# Designing a Nanobody Against a DksA/TraR-Type Zinc Finger Protein

The target is a zinc finger DksA/TraR C4-type domain-containing protein from Spirochaetota.

Target sequence: MEKNLLKKFQKKLIEMKNEILDDVAIENKRFEEEKEVESYSEEYDLANSILENNLRENLEENDYKMLKQIEKALSRIEEGTYDICEVCGNEIELDRLEMIPYATKCSKCAKKK

Starting nanobody, numbered sequentially along the chain: QVQLQQSGGGLVQAGGSLRLSCAASGRNKRFRPLGWFRQAPGKEREFVGGIVGGTGDITYADSVRGRFTISRDDAKATVYLQMNSLKPEDTAVYYCATPSDPEDPGDVEADLIWGQGTQVTVSS

Here is the predicted structure of the unmutated complex.
């Protein structure tokens, strides 16, 4: 992959990383604000607390996994393997990398479980 | 499950303008990455430009930079491709694409979902 194109993908990955960190901060602030409102009624507060814990756990896990994959993709840029499928060793489709900059598998390998 | 509906396109003289639309439907958030691609007769599909990343950063292919503009209307969940100063070389079927949601809860890689395609023809 050409050096200038790699720099474009690196910039995109850093921006996506920062967006995830901002989203996590927004969700934490929203959860804290709802926690302050929990004093209205115990039945209402309990139901909302259970719902928010489930959303917080799911969001943090998915955001954590996304962050780790972005960091992996950034490391692969430095190693010179960014556009090489980690499963089969074939090139990752450029269309795929344009839309999924954190991809480490080609479309064929990404469909397999 | 998100679906993409394209509109716009048609026949225009060189130097003219067209505006393509790509509307997302389904239960997904408005902050979905969305890209425009095109495929001219006898050529491979190529990236034109897109919004990749939640902050709305826009990337353009060199061949269209300065002539094409991508914008979005979050209320309508629609992304636009404004094409100005059109050339016969811009003749192609234009597609929008977006990543699907992953099948497994732990996965972060997904397939691309494609719009149906819109023909753009630029006559000399």
């Amino acid at each position: 992959m050409e050096k200038n194109l790699l720099k474009k993908f690196q910039k995109k990955l850093i921006e996506m990383k920062n967006e995830i960190l901002d989203d996590v901060a927004i969700e934490n602030k929203r959860f804290e604000e709802e926690k302050e409102v929990e004093s209205y009624s115990e039945e209402y507060d309990l139901a909302n607390s259970i719902l928010e814990n489930n959303l917080r756990e799911n969001l943090e896990e998915n955001d954590y996994k996304m962050l780790k994959q972005i960091e992996k993709a950034l490391s692969r840029i430095e190693e010179g393997t960014y556009d090489i499928c980690e499963v089969c060793g074939n090139e990752i489709e450029l269309d795929r990398l344009e839309m999924i900059p954190y991809a480490t598998k080609c479309s064929k390998c990404a469909k397999k479980k | 499950q998100v679906q993409l509906q394209q509109s716009g396109g048609g026949l225009v003289q060189a130097g003219g303008s067209l505006r393509l639309s790509c509307a997302a439907s389904g239960r997904n958030k408005r902050f979905r990455p969305l890209g425009w691609f095109r495929q001219a007769p006898g050529k491979e599909r190529e990236f034109v430009g897109g919004i990749v990343g939640g902050t709305g950063d826009i990337t353009y292919a060199d061949s269209v930079r300065g002539r094409f503009t991508i914008s979005r209307d979050d209320a309508k969940a629609t992304v636009y491709l404004q094409m100005n100063s059109l050339k016969p070389e811009d003749t192609a079927v234009y597609y929008c694409a977006t990543p699907s949601d992953p099948e497994d809860p732990g996965d972060v890689e997904a397939d691309l979902i494609w719009g149906q395609g819109t023909q753009v023809t630029v006559s000399s």

Nobody measured binding here: both the structures and the effects described below are computed by a structure prediction model.

## Pro33Leu, Thr98Leu and Glu103Met

All told, the variant with Pro33Leu in CDR1 and Thr98Leu and Glu103Met in CDR3 was predicted to bind the target more weakly. The starting design stayed the current lead. The three original residues had only light contacts, Pro33 and Thr98 with the target's Met99 and Glu103 with its Lys113. The model could not place the new side chains reliably, so the contacts don't explain the drop. One inference is that extra greasy surface was of little use where the originals had only grazed the target.

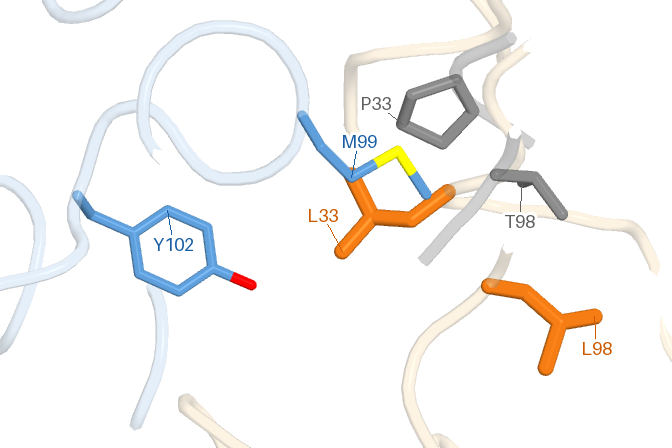
Close-up of Pro33Leu and Thr98Leu, with the old side chains in gray, the new ones in orange and the target's Met99 and Tyr102 in blue. Each close-up shows one of several predicted models, with close polar atoms joined by dashes; some don't hold up in repeat predictions, and the text doesn't count them.

## Gly54Arg, Pro105Gly and Asp111Ser

In this binder, the combination of Gly54Arg in CDR2 with Pro105Gly and Asp111Ser in CDR3 was predicted to boost binding, and it became the current lead. Gly54 had only brushed the target's Glu19. Arg54 lay against Glu19, hydrogen-bonded to it through its backbone, and formed salt bridges with the target's Asp23 and Asp63. A positive side chain plausibly suits this acidic patch. The CDR3 changes offered less to see: Gly105 made only a slight contact, and Ser111 touched the target's Lys111 more lightly than Asp111 had. The three were not separated, so the credit is shared.

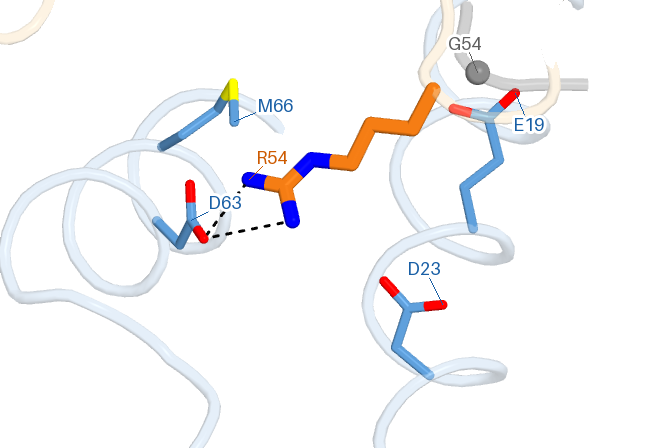
Close-up of Gly54Arg with the target's Glu19, Asp23, Asp63 and Met66.

## Gly53Ser, Arg54Phe and Glu109Asp

The variant with Gly53Ser and Arg54Phe in CDR2 and Glu109Asp in CDR3, set against the current lead, was predicted to be a far weaker binder of the target. It was not kept. Phe54 swapped the arginine's salt bridges for contacts with the target's Met16, Glu19, Ile20 and Met66. Asp109 kept the salt bridge to Arg96 and the bonds to Thr104 but lost the hydrogen bond to Gln69. Ser53 had no lasting contact. Losing the positive charge beside the target's acids is a likely contributor, though the three changes came together.

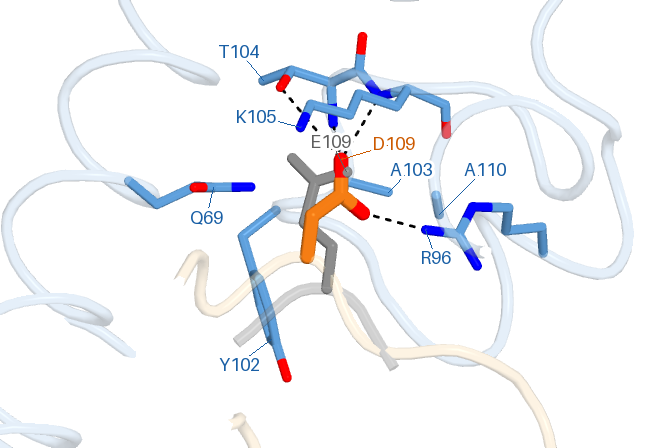
Close-up of Glu109Asp with the target's Gln69, Arg96, Tyr102, Ala103, Thr104, Lys105 and Ala110.

## Gly106Asn

Per the model, Gly106Asn, a single substitution in CDR3, probably impaired recognition of the target, so the current lead was unchanged. Gly106 had made a backbone hydrogen bond to the target's Lys65; Asn106 merely grazed that lysine. Elsewhere, the binder's Val52 gained contact with the target's Lys12. The lost hydrogen bond may account for the weaker prediction.

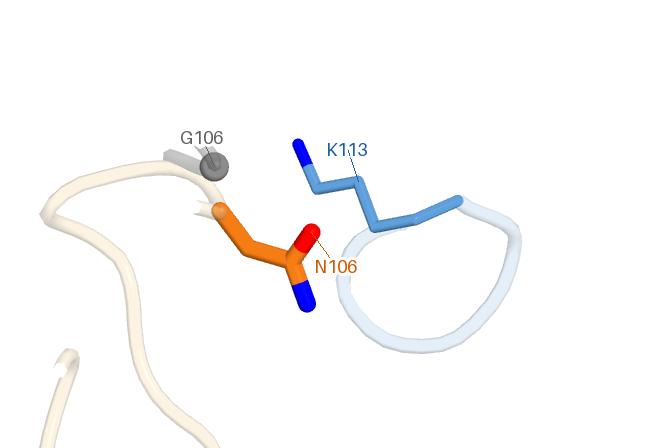
Close-up of Gly106Asn with the target's Lys113.

## Leu34Val, Pro102Gly and Glu109Asn

Against the current lead, the variant with Leu34Val in CDR1 and Pro102Gly and Glu109Asn in CDR3 roughly tied on predicted affinity, and it was not carried forward. Val34 touched the target's Met99 as lightly as Leu34 had, and position 102 had no lasting contact either way. Position 109 changed most. Glu109 had bonded to Gln69 and Thr104 and paired with Arg96, while the uncharged Asn109 only rested against Ala110. The contacts don't explain why so large a loss cost so little. Glu109 had also sat near the target's Glu86, a like charge, and relief from that repulsion may have offset some of it.

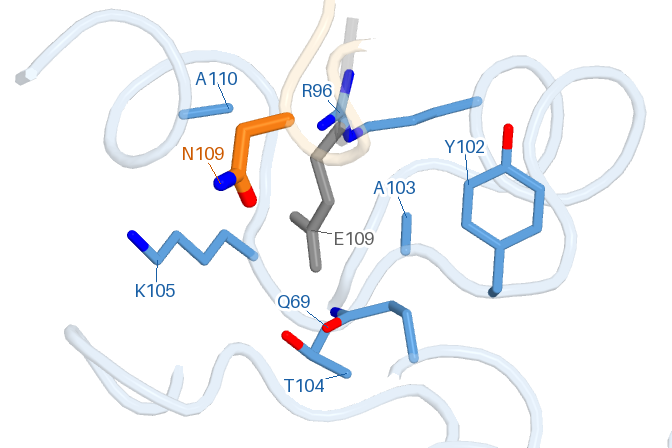
Close-up of Glu109Asn with the target's Gln69, Arg96, Tyr102, Ala103, Thr104, Lys105 and Ala110.

## Gly35Tyr, Gly53Lys and Thr55Gln

All told, the variant with Gly35Tyr in CDR1 and Gly53Lys and Thr55Gln in CDR2 was predicted to bind the target much more weakly, and the lead stood. Gly35 had sat lightly against the target's Met99, Gly53 had brushed Glu19, and Thr55 had both packed against Glu19 and hydrogen-bonded to it. No trustworthy arrangement emerged for the replacements. All three are larger than the residues they replaced, so crowding is a reasonable suspicion, but no single change can be blamed.

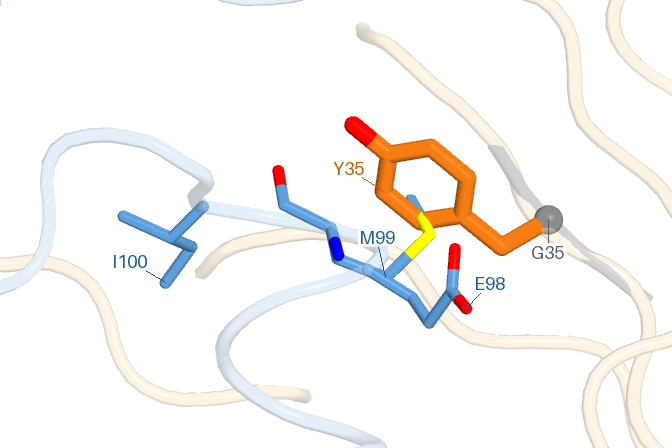
Close-up of Gly35Tyr, with the variant laid onto the earlier design's pose, and the target's Glu98, Met99 and Ile100.

## Pro99Ile

In this binder, Pro99Ile, a lone CDR3 substitution, was predicted to boost binding, and it became the current lead. Pro99 had rested against the target's Ile100. Ile99 kept that contact and added Met99, while the binder's Leu112 gained contact with the target's Arg96. Isoleucine's larger hydrophobic side chain probably suits these greasy neighbors better.

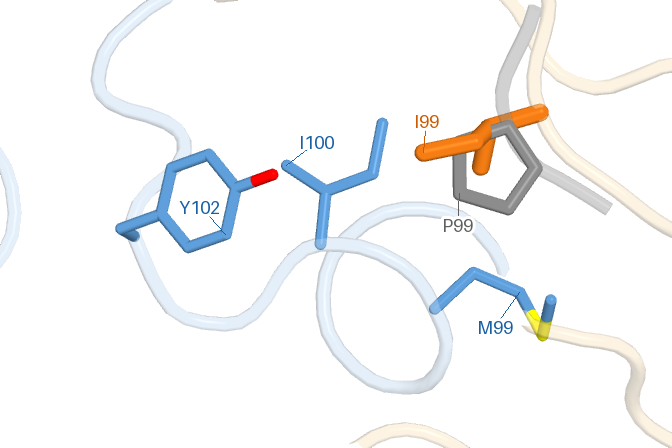
Close-up of Pro99Ile with the target's Met99, Ile100 and Tyr102.

## Val52Leu, Gly53Ser and Gly106Asn

The variant with Val52Leu and Gly53Ser in CDR2 and Gly106Asn in CDR3, set against the current lead, was predicted to be a stronger binder of the target. It took over as the lead. Leu52 lay against the target's Met99, where Val52 had touched Pro101. Ser53 still only skimmed Glu19, and Asn106 now settled against Lys112. The binder's Thr55 lost its hydrogen bond to Glu19. Leucine's fit with greasy Met99 may have helped, but the gain belongs to the set. Gly106Asn had looked unfavorable alone in an earlier lead, so its effect may depend on its surroundings.

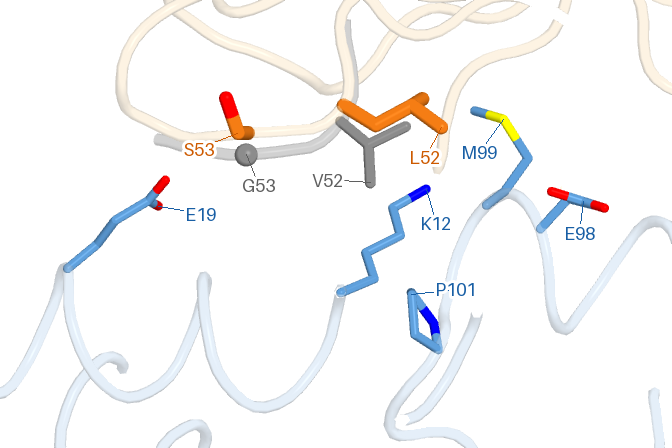
Close-up of Val52Leu and Gly53Ser with the target's Lys12, Glu19, Glu98, Met99 and Pro101.

## Ile99Pro, Asn106Phe and Glu109Asp

Per the model, the CDR3 trio Ile99Pro, Asn106Phe and Glu109Asp probably impaired recognition of the target severely, and it was dropped. In the lead, Ile99 covered Met99 and Ile100, Asn106 lay on Lys112, and Glu109 bonded to Gln69 and Thr104 and paired with Arg96 and Lys105. The model gave no dependable placement for the new residues. Proline's smaller hydrophobic surface at position 99 may be part of the cost, though the three effects cannot be separated.

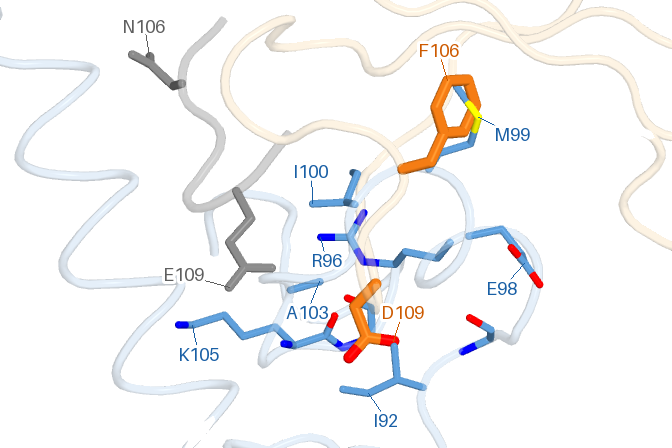
Close-up of Glu109Asp and Asn106Phe, with the variant laid onto the earlier design's pose, and the target's Ile92, Glu93, Arg96, Glu98, Met99, Ile100, Ala103, Lys105 and Cys106.

## Ala97Phe

Against the current lead, the Ala97Phe variant, changed only at the start of CDR3, lost heavily on predicted affinity. The lead remained in place. Ala97 had made slight contact with the target's Met99, and the model found no convincing position for Phe97. The likeliest reason is size: a bulky aromatic ring replaced a very small side chain close to the target.

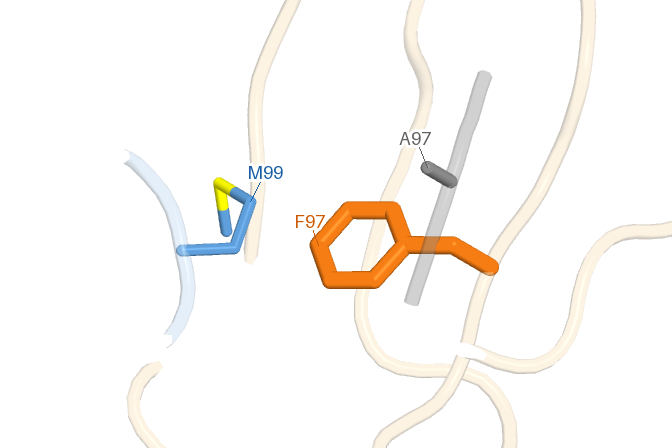
Close-up of Ala97Phe with the target's Met99.

## Leu112Tyr

All told, the Leu112Tyr variant, another single CDR3 substitution, was predicted to bind the target much more weakly, and the lead held. Leu112 had nestled among the target's Asp95, Arg96, Met99 and Ile100. Tyr112 could not be placed with confidence. This spot seems closely matched to leucine's shape, and tyrosine is both larger and more polar.

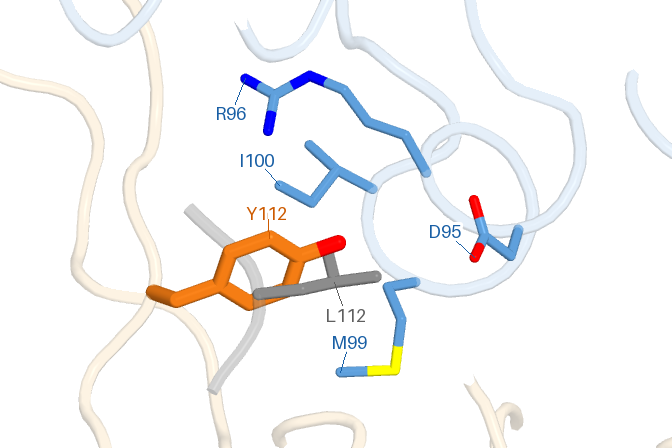
Close-up of Leu112Tyr with the target's Asp95, Arg96, Met99 and Ile100.

## Leu34Asp

In this binder, Leu34Asp, made alone in CDR1, was predicted to leave binding about the same, and the lead was retained. Both Leu34 and Asp34 touched the target's Met99 only slightly, while neighboring Pro33 gained contact with that methionine. Such a drastic change from greasy to charged probably mattered little because the side chain did little at the interface.

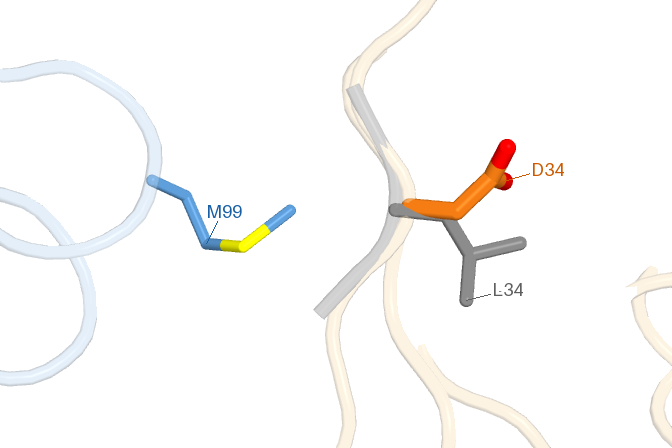
Close-up of Leu34Asp with the target's Met99.

## Gly35Gln, Arg54Ile and Asp107Thr

The variant with Gly35Gln in CDR1, Arg54Ile in CDR2 and Asp107Thr in CDR3, set against the current lead, was predicted to be a far weaker binder of the target. It was set aside. Arg54 had paired with the target's Asp63 and lain on Glu19, and Asp107 had rested on Lys111. Where the new residues would sit remained uncertain. Both Arg54Ile and Asp107Thr removed a charge that faced an opposite one, a plausible cost, but Gly35Gln may have contributed too.

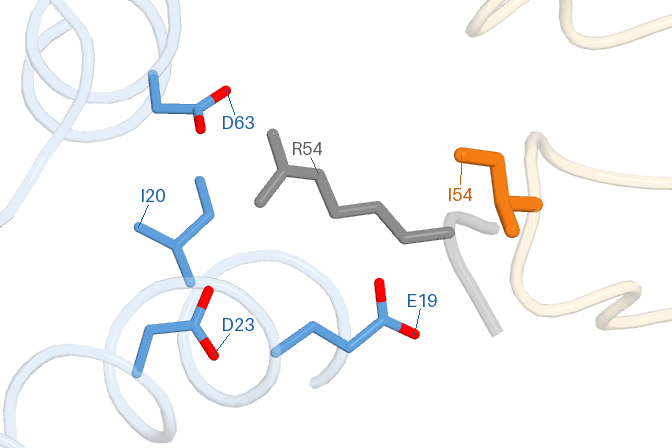
Close-up of Arg54Ile, with the variant laid onto the earlier design's pose, and the target's Glu19, Ile20, Asp23 and Asp63.

## Ser53Lys, Arg54Glu and Glu109Pro

Per the model, Ser53Lys and Arg54Glu in CDR2 with Glu109Pro in CDR3 probably impaired recognition of the target badly, so the lead stayed. The whole binder shifted. Lys53 gained a salt bridge to the target's Glu15, but Glu54 only grazed Glu19, and Pro109 gave up the side-chain bonds to Gln69 and Thr104. The binder's Asp107 found a new salt bridge with Lys65. Placing a negative charge at position 54, among the target's acids, was probably unfavorable, although the shares of the three changes are unknown.

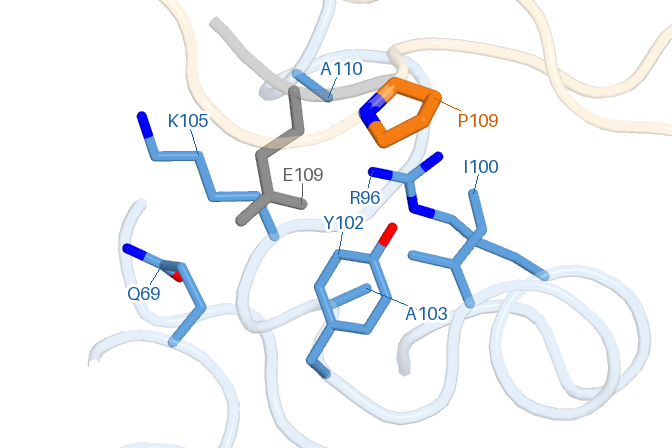
Close-up of Glu109Pro with the target's Gln69, Arg96, Ile100, Tyr102, Ala103, Lys105 and Ala110.

## Gly35Asn, Ser111Met and Leu112Ile

Against the current lead, the variant with Gly35Asn in CDR1 and Ser111Met and Leu112Ile in CDR3 lost by a wide margin on predicted affinity, and it went no further. Gly35 and Ser111 had made only light contacts, whereas Leu112 was well packed against Asp95, Arg96, Met99 and Ile100. The new arrangement was too uncertain to read. Isoleucine is as greasy as leucine but branches differently, so shape may matter at position 112; the other two changes could also be responsible.

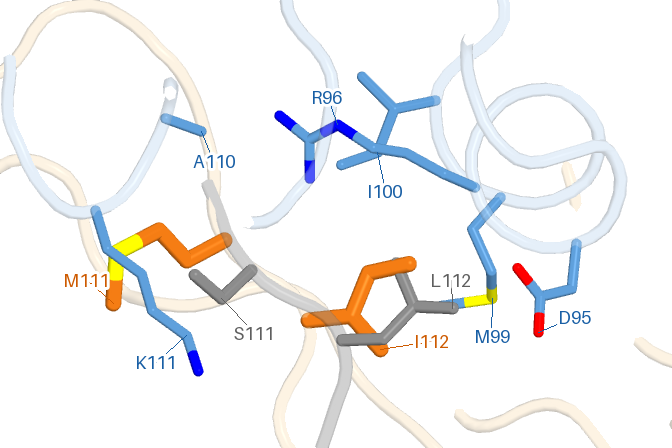
Close-up of Leu112Ile and Ser111Met with the target's Asp95, Arg96, Met99, Ile100, Ala110 and Lys111.

## Leu34Gly, Gly35Val and Asp107Phe

All told, the variant with Leu34Gly and Gly35Val in CDR1 and Asp107Phe in CDR3 was predicted to bind the target far more weakly, leaving the lead as it was. Positions 34 and 35 had both touched Met99 lightly, and Asp107 had lain against Lys111. None of the replacements could be located reliably. Phe107 lacks the negative charge that suited the target's lysine, which may be one cause among several.

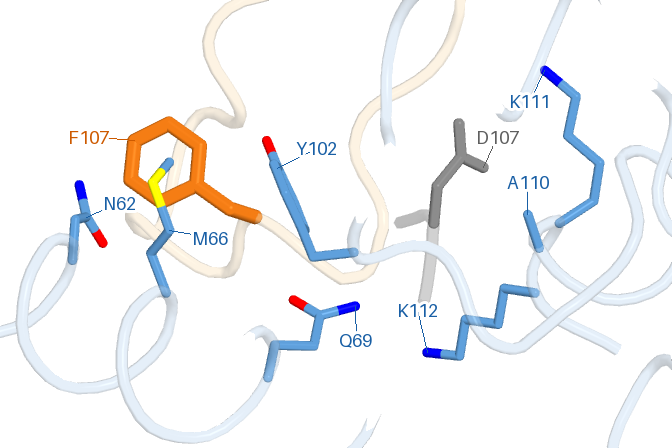
Close-up of Asp107Phe, with the variant laid onto the earlier design's pose, and the target's Asn62, Met66, Gln69, Tyr102, Ala110, Lys111 and Lys112.

## Leu52Tyr, Arg54Lys and Leu112Met

In this binder, Leu52Tyr and Arg54Lys in CDR2 with Leu112Met in CDR3 were together predicted to reduce binding greatly, and the lead was not replaced. Tyr52 gained contacts with the target's Lys12 and Glu98 while keeping Met99. Lys54 kept its backbone hydrogen bond to Glu19 but lost the salt bridge to Asp63, and Met112 kept only Met99 of leucine's four neighbors. Those losses probably outweighed tyrosine's gains, though the contacts cannot divide the blame.

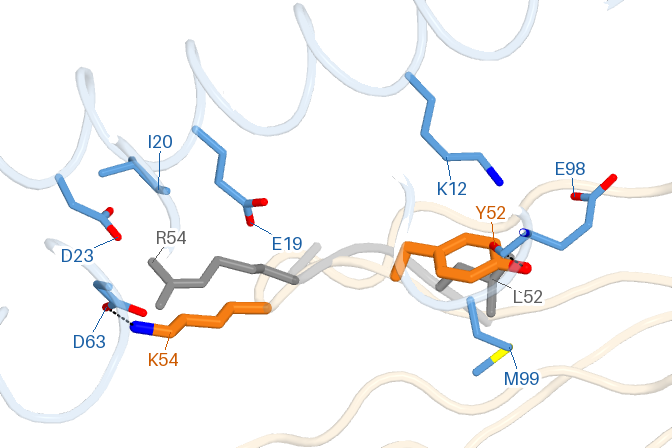
Close-up of Leu52Tyr and Arg54Lys with the target's Lys12, Glu19, Ile20, Asp23, Asp63, Glu98 and Met99.

## The best design

The best design overall was the variant that introduced Val52Leu, Gly53Ser and Gly106Asn on top of Pro99Ile and the earlier Gly54Arg, Pro105Gly and Asp111Ser. It was predicted to bind far more strongly than the starting nanobody.

Final nanobody: QVQLQQSGGGLVQAGGSLRLSCAASGRNKRFRPLGWFRQAPGKEREFVGGILSRTGDITYADSVRGRFTISRDDAKATVYLQMNSLKPEDTAVYYCATISDPEDGNDVEASLIWGQGTQVTVSS

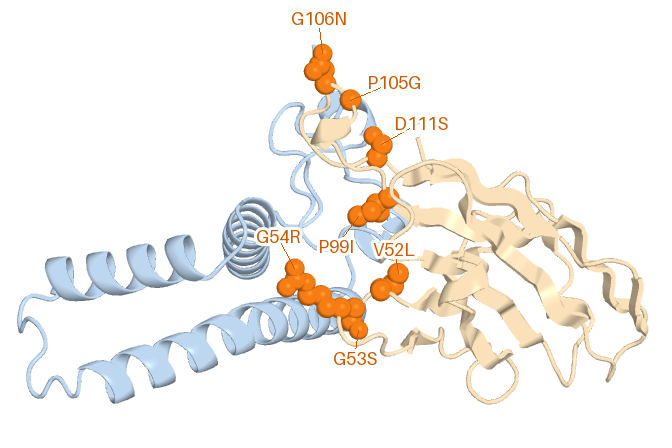
The whole final complex, with the target in pale blue, the binder in pale orange and the side chains that differ from the start as orange spheres.

## What this target wants from a binder

The predictions favor a greasy center around the target's Met99 and Ile100. Ile99 has the clearest support, since it helped as a single change. Leu112 looks just as important: tyrosine alone was costly there, and isoleucine and methionine appeared only in much weaker combinations. Leu52 belongs to a favorable set, but its own share is unknown.

At the edge formed by Glu19 and Asp63, the predictions favor arginine at position 54. Phenylalanine, isoleucine, glutamate and even lysine all came with large losses, though always alongside other changes. On the opposite side, Asp107 suits the target's Lys111, again with support only from combinations.

Glu109 makes the richest set of polar contacts, with Gln69, Arg96, Thr104 and Lys105, yet its importance is unsettled. An asparagine variant held roughly level, while aspartate and proline appeared only in groups that did much worse. Asn106 is similarly dependent on context.

What to avoid is mostly bulk in tight places. Phenylalanine at position 97 was harmful by itself, and every replacement of Gly35 came in a much weaker combination. Position 34 is more forgiving: aspartate alone changed little, so effort is better spent elsewhere.